Scientist: The target is a NIPSNAP domain-containing protein from Bacteroidota: MDLKNGKINNIFHKPETLKQEVKSYKNVKMMIEIRIYKLKKGTSQEYKKVFTQESLPMLRRWSVNVIAYGFSLDDEDTFYLIRGYKDLDDRQQSQDAFYGSDEWRLGPREAIIACIESYNVMIVEADIDLFKKSFSLLT

The starting antibody Fv, numbered sequentially along each chain, is: VH: QVQLKQSGPGLVAPSQSLSITCTVSGFSLTSYSVSWVRQPPGKGLEWLGVIIHTGSTYYNSALKSRLTISKDNSKSQVFLKMNSLQSEDTARYYCASRGILDPSKHYWGQGTSVTVSA VL: DVLMTQSPLSLPVSLGDQASISCRSSQSLEDFFSPGYLEWYLQKPGQSPKLLIYKVSNRYSGVPNRFSGSGSGTDFTLKISRVEAEDLGVYYCFQTFGRPRTFGGGTKLEIK

Folding the sequences together gives this model.
């Protein structure tokens, strides 16, 4: 299920510096998935327990780049999970492998899904290092 | 060259325990899961449980109190133990493997016939 | 437990016929993370079961393209476009969505 081709058009910017300095700013952009779950009322503590004790360690064993996660500051029933990928193909392959695995499907999947009412996903291009720094002071 | 070879007793007395060994070759138990499935004579297939690459186990809930699945990665062996056997446990018992990174890699043992009778 | 219901229980055919086997689950086999959790197996007399189809429609290695799987939600179908003698045996659907994982009751494909 491909929800989006979520590339963001770059805003053209005219550099005012010397010609040779303009060429050095190109970096390889990476893709960031921002996933937000609305949790069923009364399930946030169970979700937190299963996510931190089972899902998160599992994601890391599968080499999924978990950038940030947590609850909304003003709503205990809203949870975010931010992950990094090289591109859309990498995301598809990584998620097919992880969510198709016996480790996930026989492990925390049922408990996690039981807590989730709905979800939204947004996929953007970003510099992962800058994005991680935005969250390191809050977690 | 992938093989799952099963060994264990064919005849078991009521109330006794069953032990079956599944010895695998051609792959590593650190990259495959191994499931156990049984089939009573003339009947369908019943999933019993699984041990995954990390050593975690998951069981058919109706049988959980009587089942233990374990493995020895260095010997390439997976073990099924079932306690308190009764006549309804008479079946052919299979081990079957599946690749963690590639679920299309899927192989079955030859099966072990187990009869529970006095 | 997810109940898997197959029909028909017995399917007599002539060689070369098209065959269609139905599998229905008591609850959806899809979730937010993955499409269908359904497989098809063939067990020939005296043999271990063999995987034919995984993830609803993906043919396992070496399975001829006369086999096709389709369906979604709770309703799934295995089709054989031209039955050959090597296709005879008992077909099982199998769900990997819930715990325990469960098989359908089987469909025997046999000669008329």
């Amino acid at each position: 299920m491909d929800l989006k081709n979520g590339k963001i058009n770059n805003i053209f910017h005219k550099p005012e510096t010397l010609k040779q300095e303009v060429k050095s700013y190109k970096n390889v952009k990476m893709m960031i998935e921002i996933r937000i779950y609305k949790l069923k009322k009364g399930t946030s503590q169970e979700y937190k327990k299963v996510f931190t004790q089972e899902s998160l360690p599992m994601l890391r064993r599968w080499s999924v780049n978990v950038i940030a996660y947590g609850f909304s500051l003003d709503d205990e029933d809203t949870f975010y999970l931010i992950r990094g990928y090289k591109d859309l193909d990498d995301r598809q392959q990584s998620q097919d492998a992880f969510y198709g695995s016996d480790e996930w499907r026989l492990g925390p999947r049922e408990a996690i899904i039981a807590c989730i009412e709905s979800y939204n996903v947004m996929i953007v291009e970003a510099d992962i290092d800058l994005f991680k720094k935005s969250f390191s002071l809050l977690t | 060259q992938v093989q799952l070879k099963q060994s264990g007793p064919g005849l078991v007395a009521p109330s006794q325990s069953l032990s079956i060994t599944c010895t695998v070759s051609g792959f590593s138990l650190t990259s495959y899961s191994v499931s156990w499935v049984r089939q009573p004579p003339g009947k369908g297939l019943e999933w019993l449980g699984v041990i995954i690459h990390t050593g975690s186990t998951y069981y058919n809930s109706a049988l959980k109190s009587r089942l233990t699945i374990s493995k020895d990665n260095s010997k390439s062996q997976v073990f099924l133990k079932m306690n308190s056997l009764q006549s309804e446990d008479t079946a052919r018992y299979y081990c079957a493997s599946r690749g963690i990174l590639d679920p299309s890699k899927h192989y079955w043992g030859q099966g072990t016939s187990v009869t529970v009778s006095a | 437990d997810v109940l898997m219901t197959q029909s028909p229980l017995s399917l007599p055919v002539s060689l070369g016929d098209q065959a269609s086997i139905s599998c229905r689950s008591s609850q959806s086999l899809e979730d937010f993370f993955s499409p269908g959790y359904l497989e098809w197996y063939l067990q020939k007399p005296g043999q271990s079961p063999k995987l034919l189809i995984y993830k609803v429609s993906n043919r396992y290695s070496g399975v001829p393209n006369r086999f096709s799987g389709s369906g979604s939600g709770t309703d799934f179908t295995l089709k054989i476009s031209r039955v050959e003698a090597e296709d005879l045996g008992v077909y099982y659907c199998f769900q990997t969505f819930g715990r325990p994982r469960t098989f359908g009751g089987g469909t025997k494909l046999e000669i008329k």

All structures and outcomes here are computed predictions of the interface, not measurements.

What does heavy-chain T54Y do in the first trial?

Colleague: It is predicted to be neutral, so the baseline, our best design so far, stays. In CDR-H2, threonine only grazes target Glu103, whereas tyrosine rests against it and target Arg61. Light-chain Arg99 gains a hydrogen bond to the target's Gly107 backbone, but heavy-chain His53 loses its bond to Glu103, so the changes may cancel.

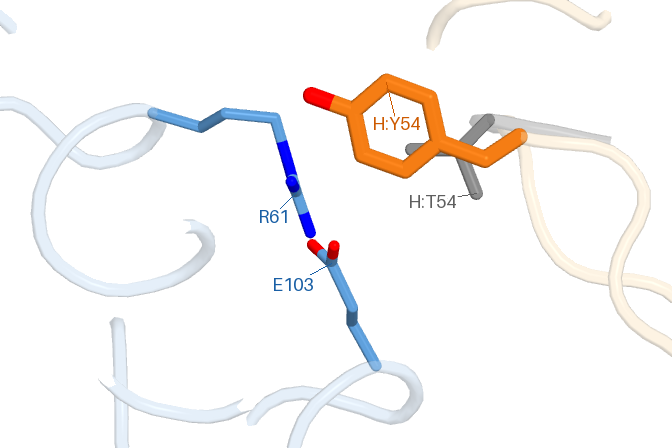
Heavy-chain T54Y, with the old side chain gray, the new one orange, and target Arg61 and Glu103 blue. Here and below, any dashes link polar atoms that lie close in one sampled model; the text counts only contacts that most of the models share.

Scientist: What about light-chain D31Q, in CDR-L1?

Colleague: Predicted affinity falls. Glutamine keeps the aspartate's contact with target Ile113 but loses its salt bridge to target Arg109, and the bond from heavy-chain His53 to target Glu103 also goes. Removing a negative charge beside an arginine is the likely cost.

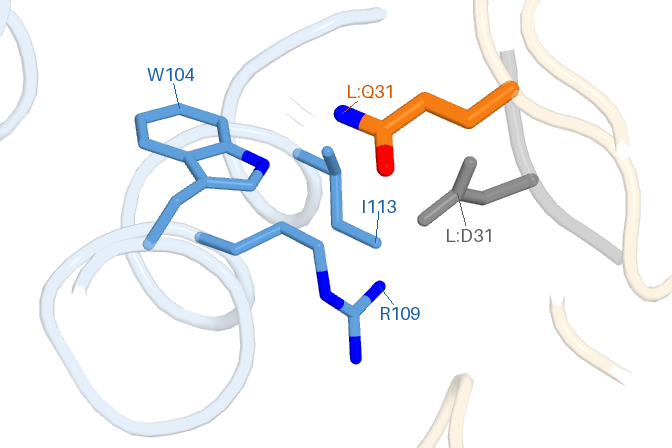
Light-chain D31Q with target Trp104, Arg109 and Ile113.

Scientist: And light-chain F97D, in CDR-L3?

Colleague: It ranks worse. Phenylalanine lies against target Arg109 and hydrogen-bonds to it through the backbone. Aspartate trades both for a salt bridge, which apparently does not repay their loss.

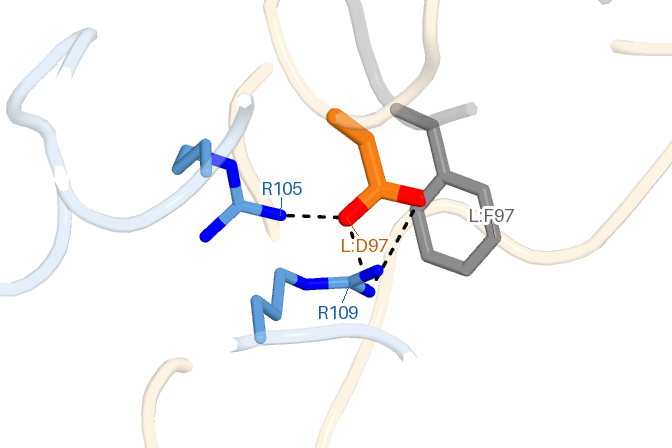
Light-chain F97D beside target Arg105 and Arg109.

Scientist: How does light-chain D31E fare?

Colleague: It ranks about level, and aspartate stays. Glutamate still touches target Ile113 but loses the salt bridge. The light-chain Gly36 backbone gains a bond to target Arg105, and light-chain Tyr37 replaces light-chain Phe97 against target Arg109. Since glutamine also loses the bridge and does worse, negative charge may matter more than that exact pairing.

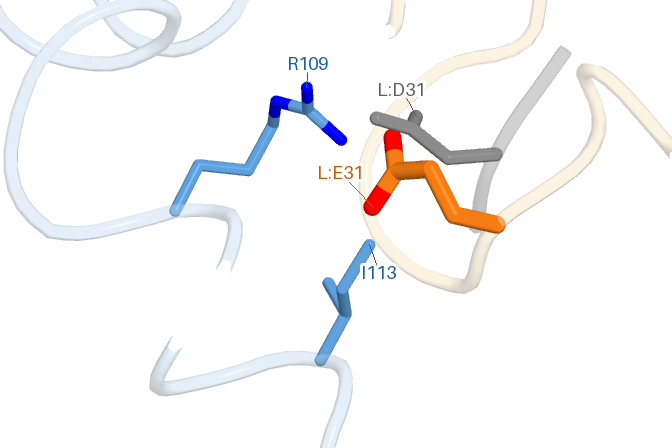
Light-chain D31E with target Arg109 and Ile113.

Scientist: What happens with heavy-chain T54W plus light-chain T96Y/R99W?

Colleague: Predicted affinity falls sharply. In the baseline, light-chain Thr96 hydrogen-bonds to target Arg105, and light-chain Arg99 touches target Leu106 and bonds to its backbone. The variant cannot be placed reliably, so its contacts are unknown. The large rings may crowd the interface, but no single replacement can be blamed.

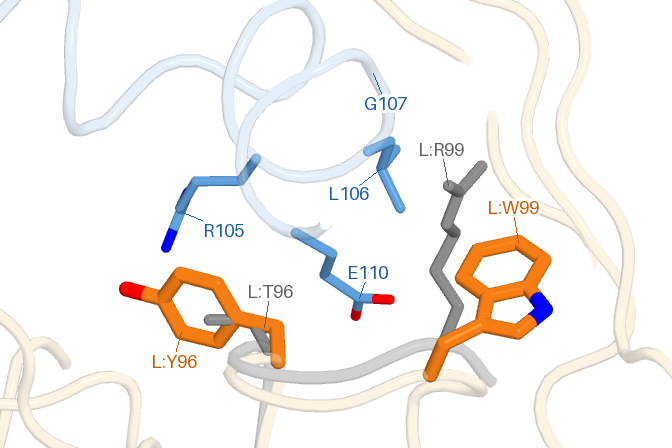
Light-chain T96Y/R99W laid onto the earlier design's pose, with target Arg105, Leu106, Gly107 and Glu110.

Scientist: And heavy-chain H53Y with light-chain S34T/Y37F?

Colleague: That is a better predicted binder and becomes the baseline. Heavy-chain Tyr53 lies against target Glu103 as histidine did, with its hydrogen bond now going to the backbone. Light-chain Thr34 reaches target Tyr99, where serine had no consistent partner, and light-chain Phe37 adds target Gly100 to the existing Arg105 contact. Closer packing may explain the gain, though this trial does not separate the replacements.

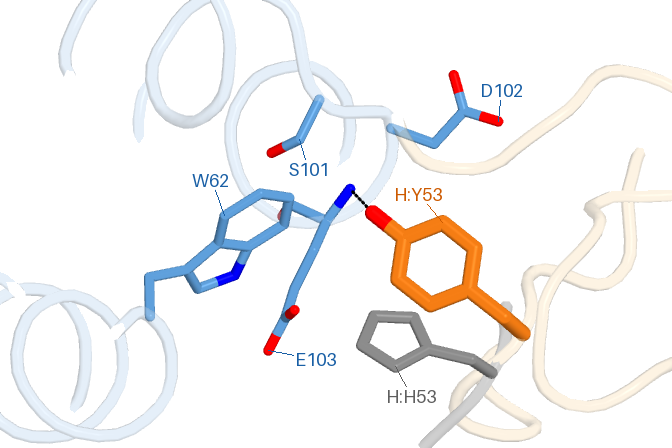
Heavy-chain H53Y with target Trp62, Ser101, Asp102 and Glu103.

Scientist: What does heavy-chain S33N do in CDR-H1?

Colleague: Predicted affinity rises, and it is carried forward. Serine and asparagine both hydrogen-bond to target Asp102, while packing against target Asp102, Trp62 and Tyr99 is lost elsewhere. The contacts do not explain this improvement.

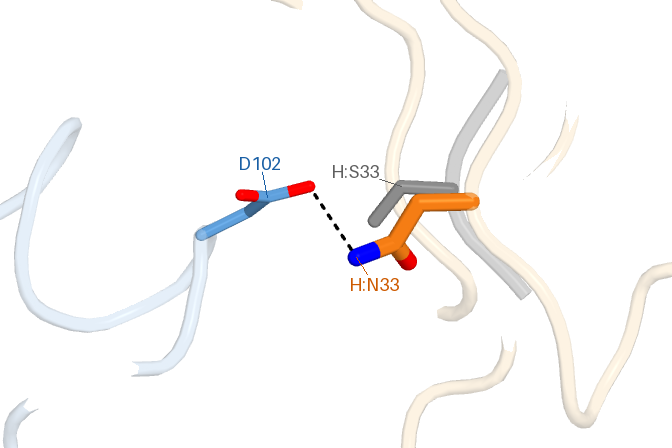
Heavy-chain S33N beside target Asp102, with the old binder laid onto the new pose.

Scientist: How about light-chain F33L?

Colleague: It is predicted to be beneficial and joins the baseline. Phenylalanine sits in a hydrophobic patch of target Tyr37, Tyr99, Trp104, Ile112 and Ile113, and leucine keeps only Tyr99, Trp104 and Ile113. In the heavy chain, however, Tyr53 gains a hydrogen bond to target Trp62, Thr54 meets target Arg61, and Ile100 meets target Leu3. The smaller side chain may let the whole antibody settle more snugly.

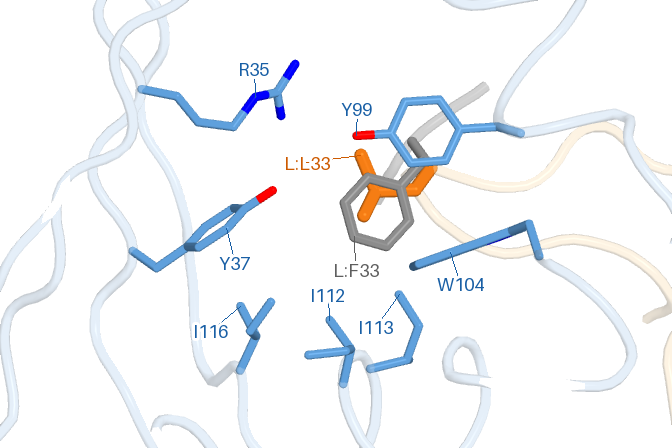
Light-chain F33L among target Arg35, Tyr37, Tyr99, Trp104, Ile112, Ile113 and Ile116.

Scientist: What if light-chain F37Y restores the original tyrosine?

Colleague: Predicted affinity is essentially unchanged, so phenylalanine stays. Either ring lies against target Gly100 and Arg105, although heavy-chain Ile100 and Leu101 lose touch with target Leu3 in this variant. The hydroxyl seems to matter little here.

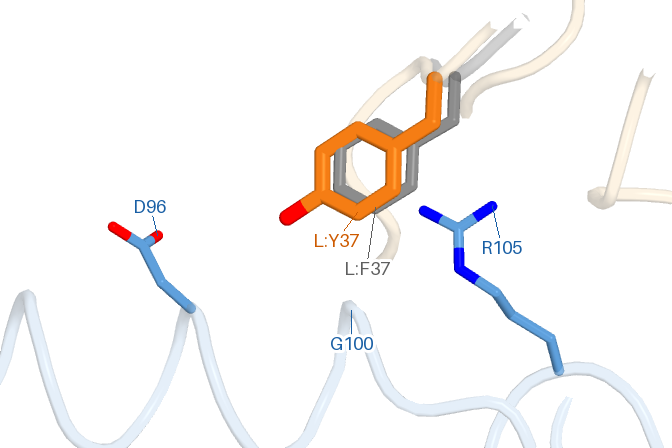
Light-chain F37Y with target Asp96, Gly100 and Arg105.

Scientist: And light-chain F32L?

Colleague: It is predicted to be neutral and is not kept. Leucine retains target Ile116 and Tyr119, adding a backbone hydrogen bond to the latter, but gives up target Tyr37 and Ile113. Contacts with target Leu3 and Gly100 are also lost elsewhere. Neighbouring light-chain Leu33 picks up target Tyr37 and Tyr119, which may compensate.

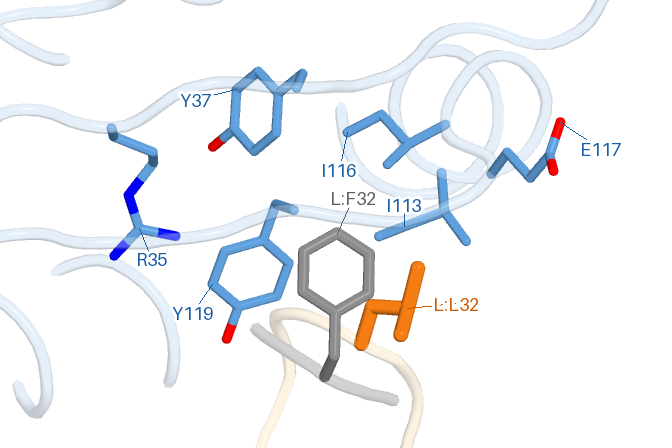
Light-chain F32L among target Arg35, Tyr37, Ile113, Ile116, Glu117 and Tyr119.

Scientist: What comes of heavy-chain N33K with light-chain D31Q/F32W?

Colleague: It is a far poorer predicted binder, with no dependable placement on the target. The replacements alter the residues that bond to target Asp102, pair with target Arg109 and cover the patch around target Ile116. Light-chain D31Q alone ranks worse on an earlier baseline, so it may contribute, but the shares of lysine and tryptophan are unknown.

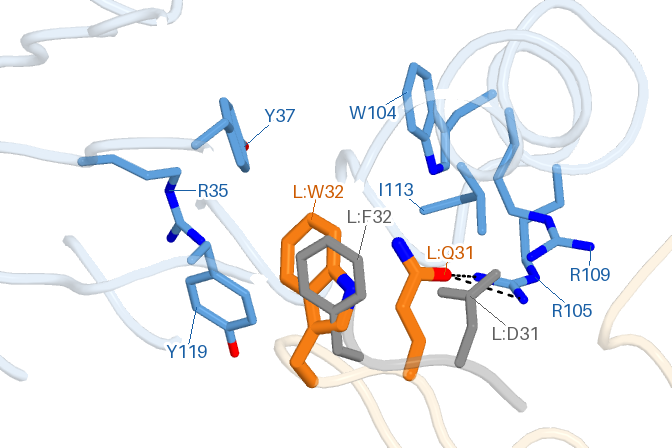
Light-chain D31Q/F32W with target Arg35, Tyr37, Trp104, Arg105, Arg109, Ile113 and Tyr119.

Scientist: How does heavy-chain T30L/S31I/I100Y do?

Colleague: It ranks worse. Heavy-chain Thr30 only brushes target Met1, and neither new CDR-H1 side chain finds a stable partner. In CDR-H3, Tyr100 meets target Trp62, whereas isoleucine met target Leu3. Heavy-chain Tyr53 loses its bond to Trp62, and heavy-chain Trp47 and Leu101 lose target Leu106 and Leu3, respectively. Together, the replacements seem to disturb more than they add.

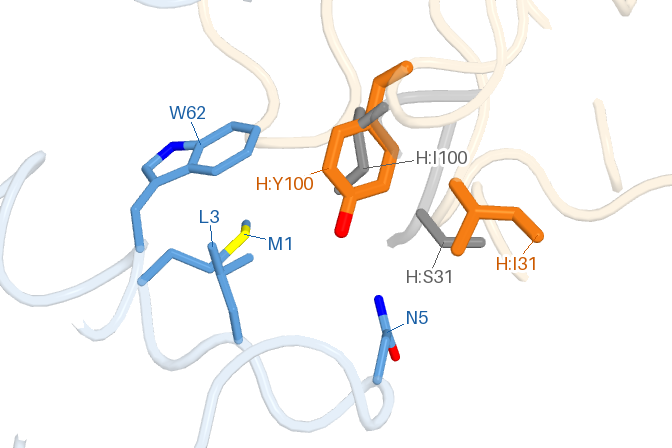
Heavy-chain S31I/I100Y with target Met1, Leu3, Asn5 and Trp62.

Scientist: What about heavy-chain T30E/T54I with light-chain F37N?

Colleague: The combination is predicted to be strongly deleterious, and no trustworthy pose emerges. In the baseline, heavy-chain Thr54 touches target Arg61, and light-chain Phe37 covers target Gly100 and Arg105. Losing that ring is one plausible cause, but the trial does not isolate it.

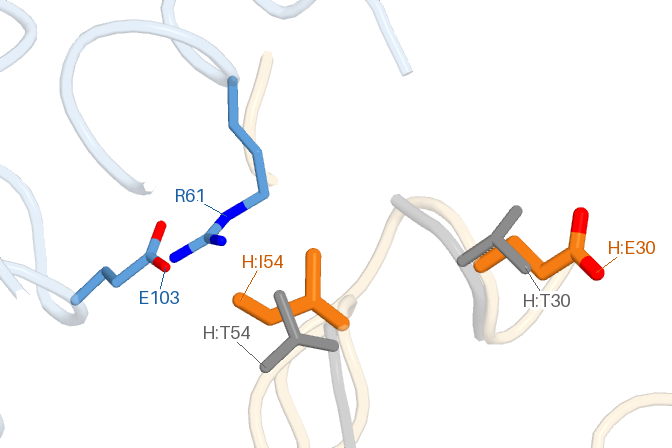
Heavy-chain T30E/T54I laid onto the earlier design's pose, with target Arg61 and Glu103.

Scientist: And light-chain T34Q?

Colleague: Predicted affinity falls. In the current baseline, threonine hydrogen-bonds to target Trp104 and nestles against target Arg105 and Arg109. Glutamine touches target Tyr99 instead. Light-chain Thr96 gains a backbone bond to target Arg105, but light-chain Arg101 comes close to that same positive charge, and heavy-chain contacts with target Leu3, Arg61 and Leu106 are lost. The longer side chain probably fits this spot poorly.

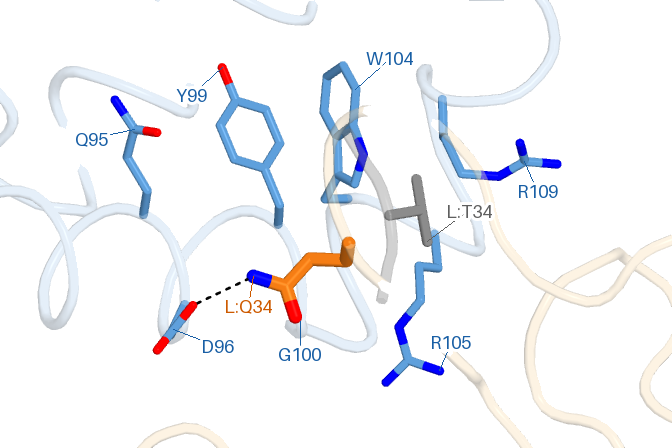
Light-chain T34Q with target Gln95, Asp96, Tyr99, Gly100, Trp104, Arg105 and Arg109.

Scientist: What does heavy-chain V50K with light-chain F32Y/P35N give?

Colleague: It ranks far worse and adopts a different pose. Heavy-chain Lys50 exchanges valine's packing against target Leu106 for hydrogen bonds to the target's Leu106 and Gly107 backbone and a salt bridge to its Glu110. Light-chain Tyr32 leaves the hydrophobic patch and only skims target Gln95 and Tyr99. Light-chain Asn35 bonds to the Tyr99 backbone, whereas proline lay against target Tyr99 and Gly100 with a backbone bond to Arg105. The new polar contacts apparently cannot make up for the lost packing.

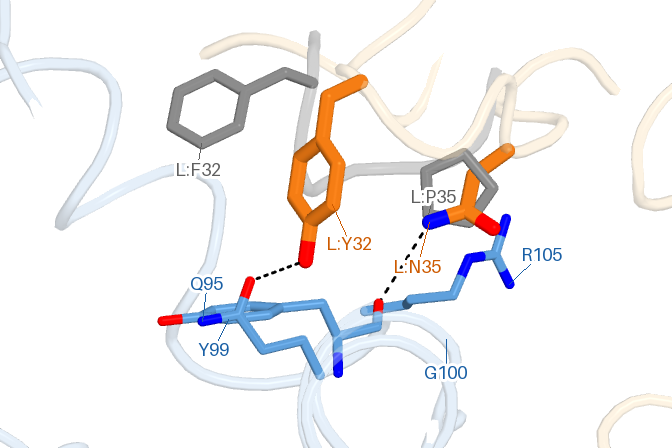
Light-chain F32Y/P35N with target Gln95, Tyr99, Gly100 and Arg105, the old binder laid onto the new pose.

Scientist: How about light-chain R99Y?

Colleague: Predicted affinity falls steeply, and the variant has no reliable pose. In the baseline, this arginine bonds to the backbone of target Leu106 and forms a salt bridge with target Glu110. Tyrosine lacks its charge and flexible reach, which probably matter here. The earlier combination containing light-chain R99W fits that reading.

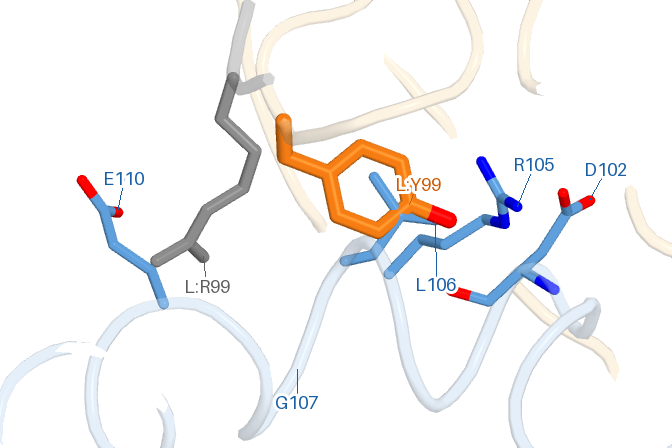
Light-chain R99Y laid onto the earlier design's pose, with target Asp102, Arg105, Leu106, Gly107 and Glu110.

Scientist: Which design is best overall?

Colleague: The one with heavy-chain S33N/H53Y and light-chain F33L/S34T/Y37F. It is a far better predicted binder than the start, with a confidently modelled interface.

Its sequence is: VH: QVQLKQSGPGLVAPSQSLSITCTVSGFSLTSYNVSWVRQPPGKGLEWLGVIIYTGSTYYNSALKSRLTISKDNSKSQVFLKMNSLQSEDTARYYCASRGILDPSKHYWGQGTSVTVSA VL: DVLMTQSPLSLPVSLGDQASISCRSSQSLEDFLTPGFLEWYLQKPGQSPKLLIYKVSNRYSGVPNRFSGSGSGTDFTLKISRVEAEDLGVYYCFQTFGRPRTFGGGTKLEIK

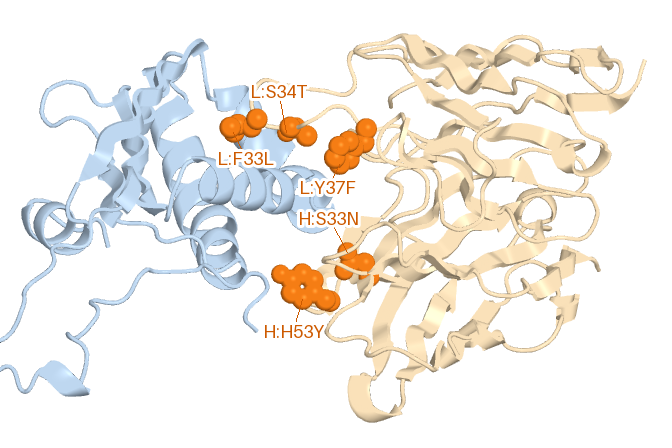
The final complex, with the target pale blue, the binder pale orange and side chains that differ from the start as orange spheres.

Scientist: So what does this target want from a binder?

Colleague: The predictions favor hydrophobic CDR-L1 side chains against target Tyr99, Trp104, Ile113, Ile116 and Tyr119: phenylalanine or leucine at light-chain 32, and leucine over phenylalanine at 33. Around them, the light chain does best with an acidic residue at 31 near target Arg109, a compact threonine at 34, and phenylalanine or tyrosine at 37, with Pro35 retained. In CDR-L3, they favor Phe97 against target Arg109 and especially Arg99 reaching target Leu106 and Glu110.

On the heavy chain, the favored design has Asn33 bonding to target Asp102, Tyr53 linking target Trp62 and Glu103, and nonpolar residues against target Leu106 and Leu3, although Tyr53 is never tested alone.

The predictions argue against neutralizing light-chain 31, putting glutamine at light-chain 34, placing an aromatic ring at light-chain 99, or trading established packing for a new salt bridge. Extra bulk or extra contacts alone do not reliably raise predicted affinity.